# Nanobody variants against a Burkholderia DNA-binding protein

The target is a DNA-binding protein from Burkholderia, or possibly one domain of it.

Target sequence: MCAMAYAEFQQELKKAQLTAREFARLIKMNESSITNYSSKGTVPSHLAVIAKLIGTMAAHEIDFRRVIRQMRIEPKRPRGGGTFPAVEKTRSETTRDDES

Starting nanobody (VHH), numbered sequentially along the chain: QVQLVESGGGVVQPGRSLRLSCAASGFYFYAVYYGWYRQAPGKQRELVASIYIFIGEINYADSVKGRFTISRDNSKNTMYLQMNSLKPEDTAVYYCATRGWTEDGFSIYWGQGTQVTVSS

A model of the two together, with the target as the first chain:
Amino acid sequence: MCAMAYAEFQQELKKAQLTAREFARLIKMNESSITNYSSKGTVPSHLAVIAKLIGTMAAHEIDFRRVIRQMRIEPKRPRGGGTFPAVEKTRSETTRDDES
Amino acid sequence: QVQLVESGGGVVQPGRSLRLSCAASGFYFYAVYYGWYRQAPGKQRELVASIYIFIGEINYADSVKGRFTISRDNSKNTMYLQMNSLKPEDTAVYYCATRGWTEDGFSIYWGQGTQVTVSS
């Protein structure tokens, strides 16, 4: 599966009335990572699959938010400089809910 | 807020045609569904024709199949109902409806309705 064009990614999210930032919060991903793909012009294939599934659920009037929240996804943490095993001192939290 | 405005209703003789329009305005709304419904005096509102935008599914009530056609102009954000071979039993107030996701969840919006009267 090839990477998805950023514009195509946005079209899938529009079916669900999601911004890229809201999408990131929904799947517990770092928000800046997703918005950075705009400058790259493409999104990775795994995010493309998720966006396509969400868009498809939205088009069929399926409550994608409830489906995803039931999965209990572990939040992703920001990467620091590419080195490890640094103790995580800063984390990307999903405490703000732009979905509502 | 969403506003749906129907137009194109009127009084016509049996066998004639009308085209109804439904224009959406008032905010950004990415609809997944458009439908035409009708309600005759003393009857319940019934589905006439519908379209699921991204799925491509189109449905018609049995009473209108072959006579009515739903269509959409993406460039004008307008939905149409072409009504041919009109019969007196098509007399009703016709409503358009749209459904889609908003920040508050899944929402349904209705127009105010347009009267169609088919009589001699």

All structures and effects described here come from a prediction model, not from measurement, and real binding may differ.

1. F54->H/W101->F is strongly disfavored by the calculation relative to the starting design, which remains the reference. In that design, F54 in the binder's CDR2 rests against target K15 and A59. W101 in CDR3 sits among target A16, A58, E61, I62, D63 and F64 and makes a hydrogen bond to the backbone of A58. The variant has no reliable placement on the target. Histidine is smaller and more polar than phenylalanine, and phenylalanine lacks the ring NH of tryptophan, so either mutation could be responsible.

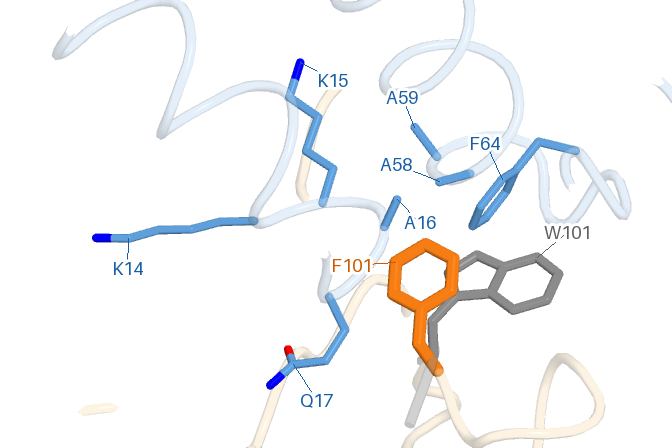
W101->F, with the variant overlaid on the reference pose near target A16, A58 and F64, showing the old side chain in gray, the new one in orange and target residues in blue. The close-ups each come from a single predicted structure, whose polar contacts are dashed; the description keeps to bonds found in a majority of the models.

2. Y30->N has a positive predicted effect, and this variant becomes the reference. The CDR1 tyrosine lies against target K14 and hydrogen bonds to Q11. Asparagine keeps the K14 contact and trades the Q11 bond for hydrogen bonds to target Q17, through both side chain and backbone. A short amide appears to suit this spot because it can pair with the nearby glutamine, which sits in a loop just past the target's K14 helix.

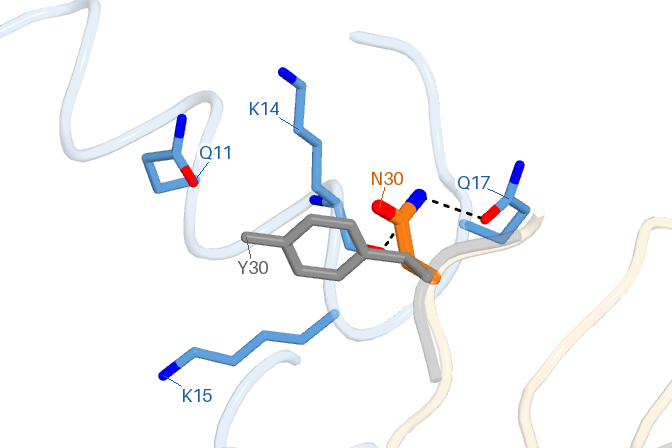
Y30->N beside target Q11, K14, K15 and Q17.

3. For I55->F, the predicted effect is strongly negative. In the reference, this CDR2 isoleucine leans on target A59 and H60, both in a helix. With phenylalanine, the model cannot place the nanobody with confidence. The longer, rigid ring may need more room than the helix surface offers, even though it is hydrophobic like the side chain it replaces.

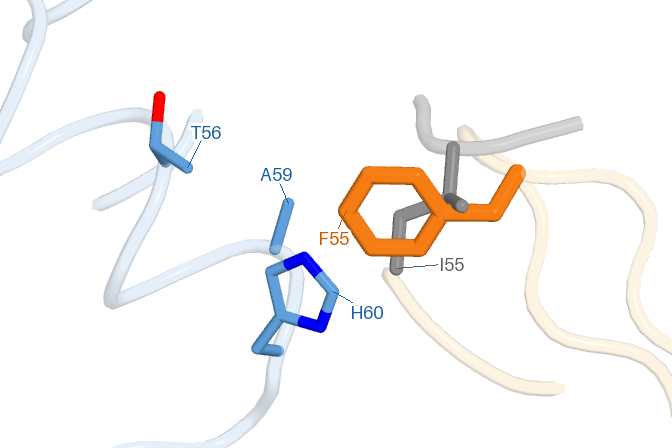
I55->F near target T56, A59 and H60.

4. The calculation heavily disfavors Y52->K/I55->Y. Binder Y52 normally lies against target E61, and binder I55 against A59 and H60, but the variant has no dependable bound arrangement. Lysine could in principle pair with the glutamate, yet it gives up a flat packing surface, while tyrosine again puts a ring at position 55. That ring might explain the result alone, so the cost of the lysine is unknown.

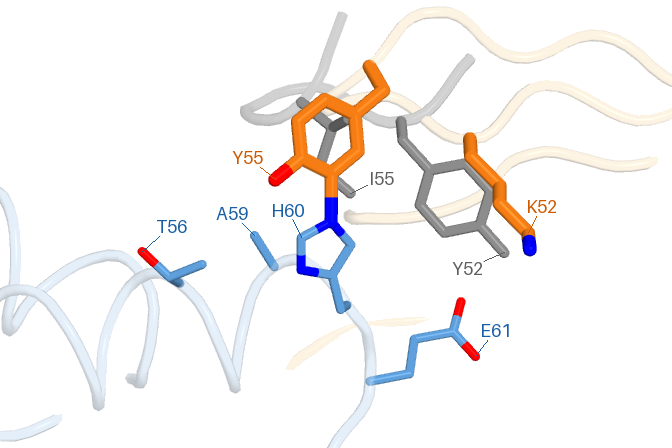
Y52->K/I55->Y with target T56, A59, H60 and E61.

5. W101->F, now on its own, has a large negative predicted effect. The binder's tryptophan reaches from target A16 across to A58 and the stretch from E61 to F64, and with phenylalanine the docking becomes uncertain. The smaller ring covers less surface and cannot donate a hydrogen bond to the A58 backbone. Aromatic character alone therefore seems insufficient at this position.

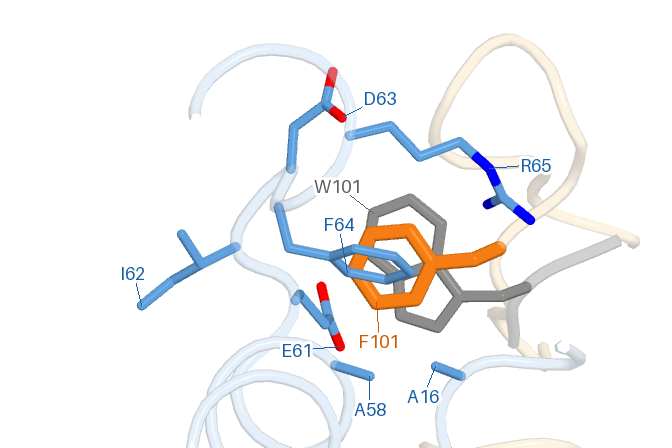
W101->F among target A16, A58 and E61 to R65.

6. N30->Q/Y52->N is disfavored by the calculation. In the reference, binder N30 touches target K14 and hydrogen bonds to Q17, while binder Y52 contacts E61. The variant's position is too uncertain for new contacts to be read. Glutamine carries its amide one carbon farther out, which may spoil the fit to Q17, and asparagine at 52 removes the ring next to E61. The two effects cannot be separated here.

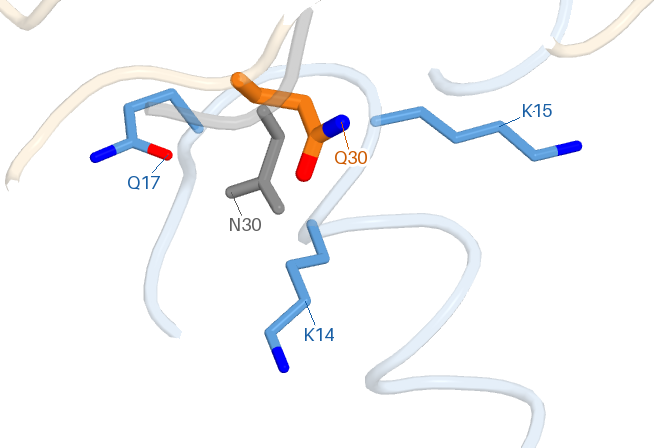
N30->Q next to target K14, K15 and Q17.

7. The predicted effect of G100->L/W101->F is strongly negative. Binder G100 makes no consistent contact with the target, but it directly precedes the tryptophan that bonds to target A58. No convincing complex emerges for the variant. Replacing glycine could restrict the shape of CDR3, although W101->F already does great harm alone, so little can be concluded about the leucine.

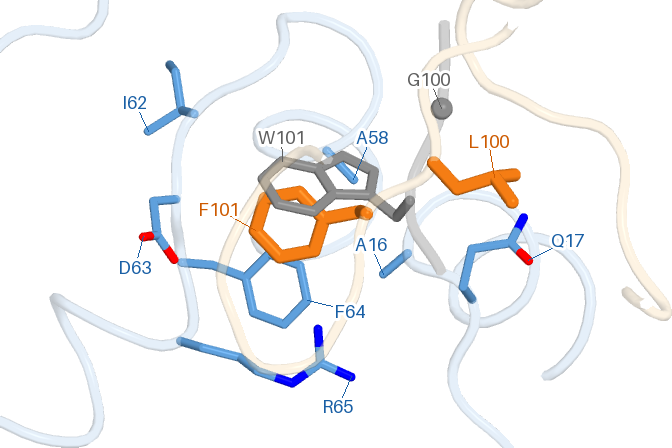
G100->L/W101->F near target A16, Q17, A58 and I62 to R65.

8. F54->Y/W101->L is disfavored by a wide margin. The reference uses these binder positions to touch target K15 and A59 and to cover the patch around A58 and F64, whereas the variant finds no well-defined position. Leucine is hydrophobic but has neither the broad face of tryptophan nor its hydrogen bond donor. That loss is a plausible cause, though the pair does not reveal what the tyrosine contributes.

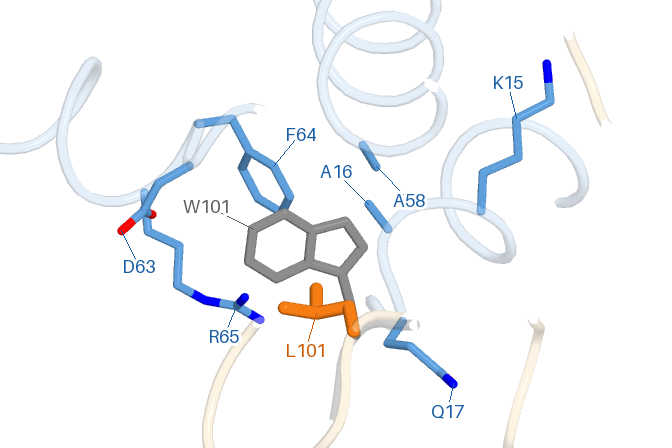
W101->L with target K15, A16, A58, D63 and F64.

9. With W101->Y, the predicted effect is large and negative. The tryptophan's packing and its bond to the backbone of target A58 give way to an uncertain placement of the whole nanobody. Tyrosine can donate a hydrogen bond, but from the tip of a single ring instead of the edge of a fused one. The site probably depends on both the shape of the ring and the position of the donor.

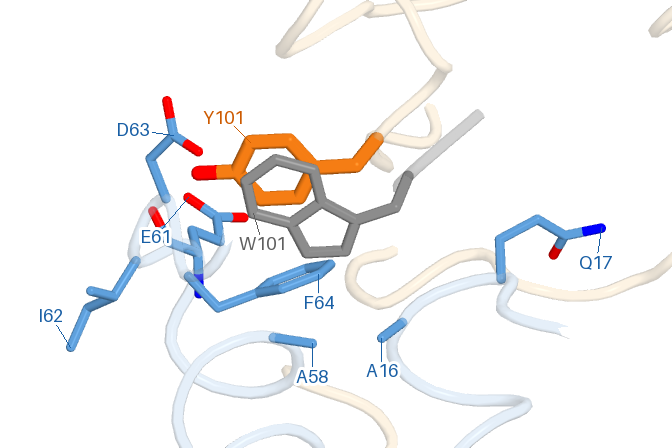
W101->Y, overlaid on the reference pose, among target A16, Q17, A58 and E61 to F64.

10. V32->K is strongly disfavored by the calculation. In the reference, this CDR1 valine sits against target A59 and E61, and with lysine the model settles on no clear binding mode. A positive charge might look attractive beside a glutamate. However, a long, charged side chain probably fits poorly in a space suited to valine, and shielding its charge from water would be costly.

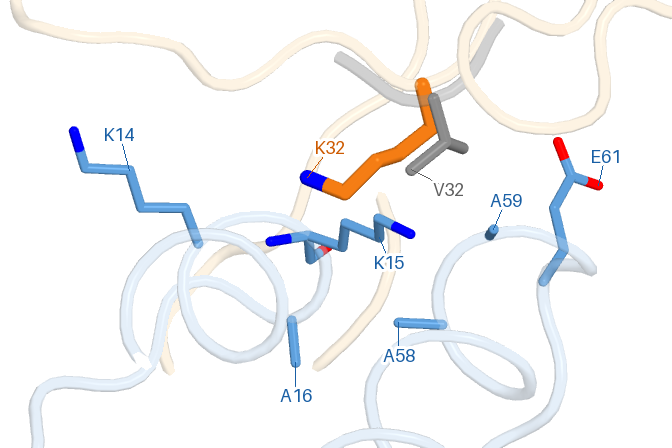
V32->K, overlaid on the reference pose, near target K14, K15, A59 and E61.

11. F54->Y alone is favored by the calculation and joins N30 in the new reference. The binder's tyrosine meets target K15 and A59 just as the phenylalanine does, so the contacts do not explain the gain. A hydroxyl may simply suit a partly exposed position near a lysine. The result also points to W101->L as the damaging mutation in variant 8.

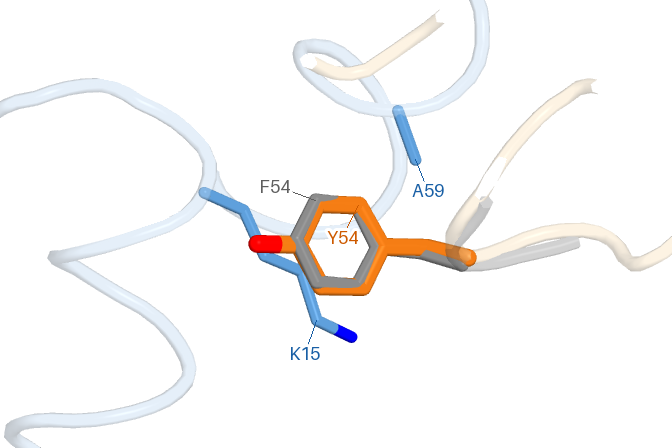
F54->Y beside target K15 and A59.

12. F106->D has a strongly negative predicted effect. This CDR3 phenylalanine lies against target E61, the glutamate that forms a salt bridge with binder R99. The aspartate variant cannot be docked reliably. It removes a nonpolar surface and would bring a negative charge close to E61, so lost packing and charge repulsion are both likely contributors.

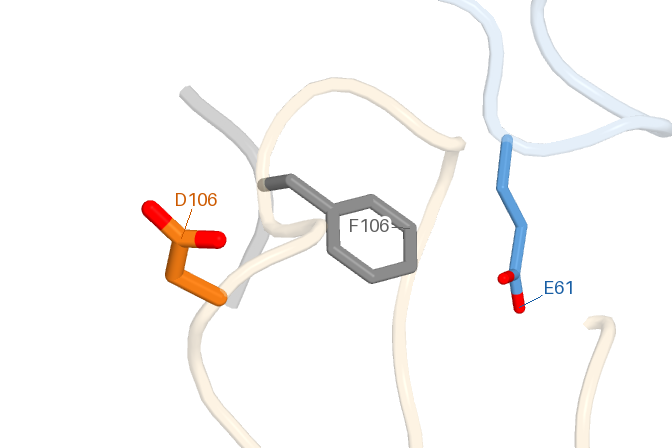
F106->D, overlaid on the reference pose, next to target E61.

13. The predicted effect of Y33->F is about neutral, and the reference keeps its tyrosine. With either ring, this CDR1 residue only grazes target E61. The hydroxyl appears to add little, as might be expected for a side chain at the margin of the interface.

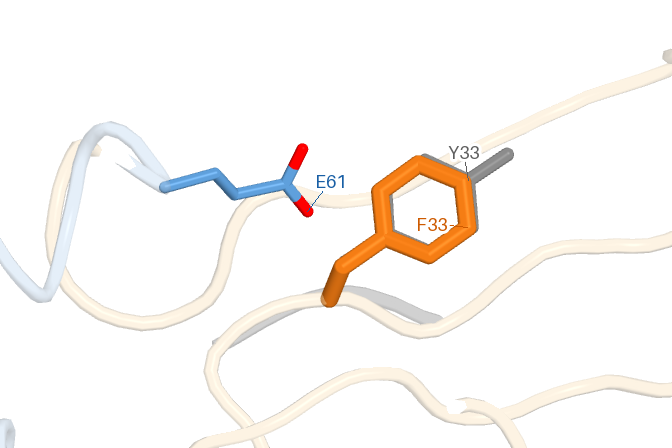
Y33->F with target E61.

14. The calculation strongly disfavors Y28->T/W101->Y. Binder Y28 in CDR1 makes only a glancing contact with target Q17, in contrast to the extensive packing of binder W101, and the variant yields no trustworthy complex. W101->Y is very costly alone in variant 9 and probably accounts for much of this result. The effect of the threonine remains unresolved.

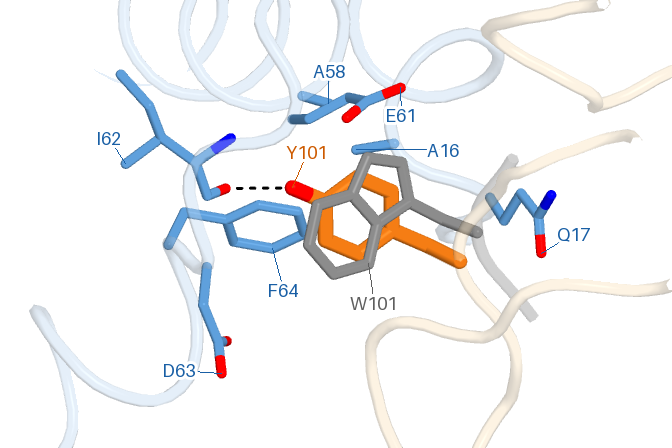
W101->Y near target A16, Q17, A58 and E61 to F64.

15. For F106->L/I108->E, the predicted effect is positive, and both CDR3 mutations pass into the reference. Leucine keeps the phenylalanine's contact with target E61, suggesting that position 106 needs nonpolar bulk but not necessarily a ring. Binder position 108 has no persistent target contact before or after. Elsewhere, binder T102 gains a backbone hydrogen bond to target R65, and binder V32 loses its contact with A59. These changes hint at a small shift in how the nanobody sits, but neither mutation can be credited separately.

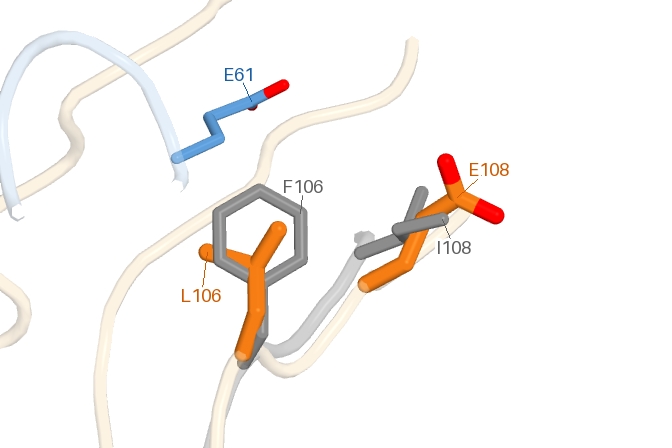
F106->L/I108->E shown with target E61.

16. W101->F, applied to this updated reference, is disfavored and is not kept. Here the nanobody retains a defined position, with phenylalanine against target A58, E61, I62, D63 and F64. The contact with target A16 and the hydrogen bond to the A58 backbone are gone. Binder Y28 gains a backbone hydrogen bond to target Q17, which apparently does not compensate. The comparison suggests that tryptophan's advantage lies in its extra reach and its ring NH.

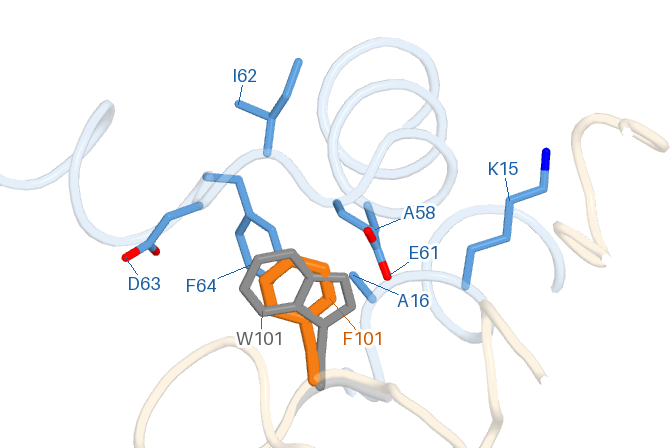
W101->F among target K15, A16, A58 and E61 to F64.

The best design overall is variant 15, which carries Y30->N/F54->Y/F106->L/I108->E. The calculation strongly favors it over the starting design, and its interface is predicted with confidence.

Final sequence: QVQLVESGGGVVQPGRSLRLSCAASGFYFNAVYYGWYRQAPGKQRELVASIYIYIGEINYADSVKGRFTISRDNSKNTMYLQMNSLKPEDTAVYYCATRGWTEDGLSEYWGQGTQVTVSS

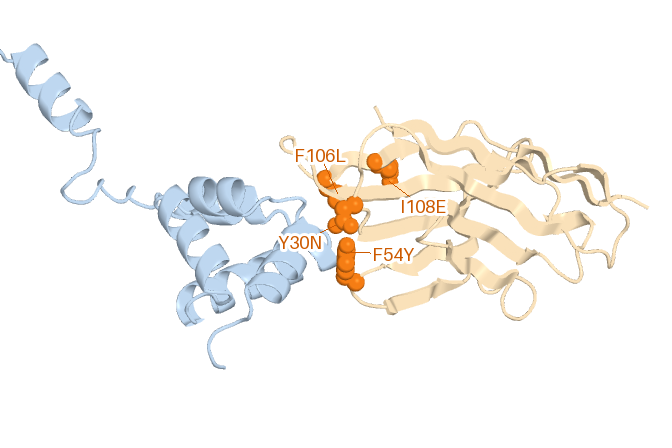
The whole final complex, with the target in pale blue, the binder in pale orange and the side chains that differ from the start as orange spheres.

Against this target, the predictions favor a binder that covers two neighboring stretches, K14 to Q17 and A58 to R65. Binder W101 spans them, providing a broad ring and a hydrogen bond to the backbone of target A58. Every variant that replaces it is disfavored, even when the replacement is aromatic. Target E61 is held by a salt bridge from binder R99 and by packing from Y52 and a nonpolar residue at 106, with leucine there favored in combination with E108.

Around this center, the predictions favor asparagine at binder position 30 to engage target K14 and Q17, tyrosine at 54 against K15, and isoleucine at 55 against A59 and H60. Binder Y28 adds a contact with target Q17, and T102 a backbone hydrogen bond to R65. The changes to avoid are a smaller side chain at 101, an aromatic ring at 55, lysine in place of the compact valine at 32, and an acidic residue at 106 beside the target's E61.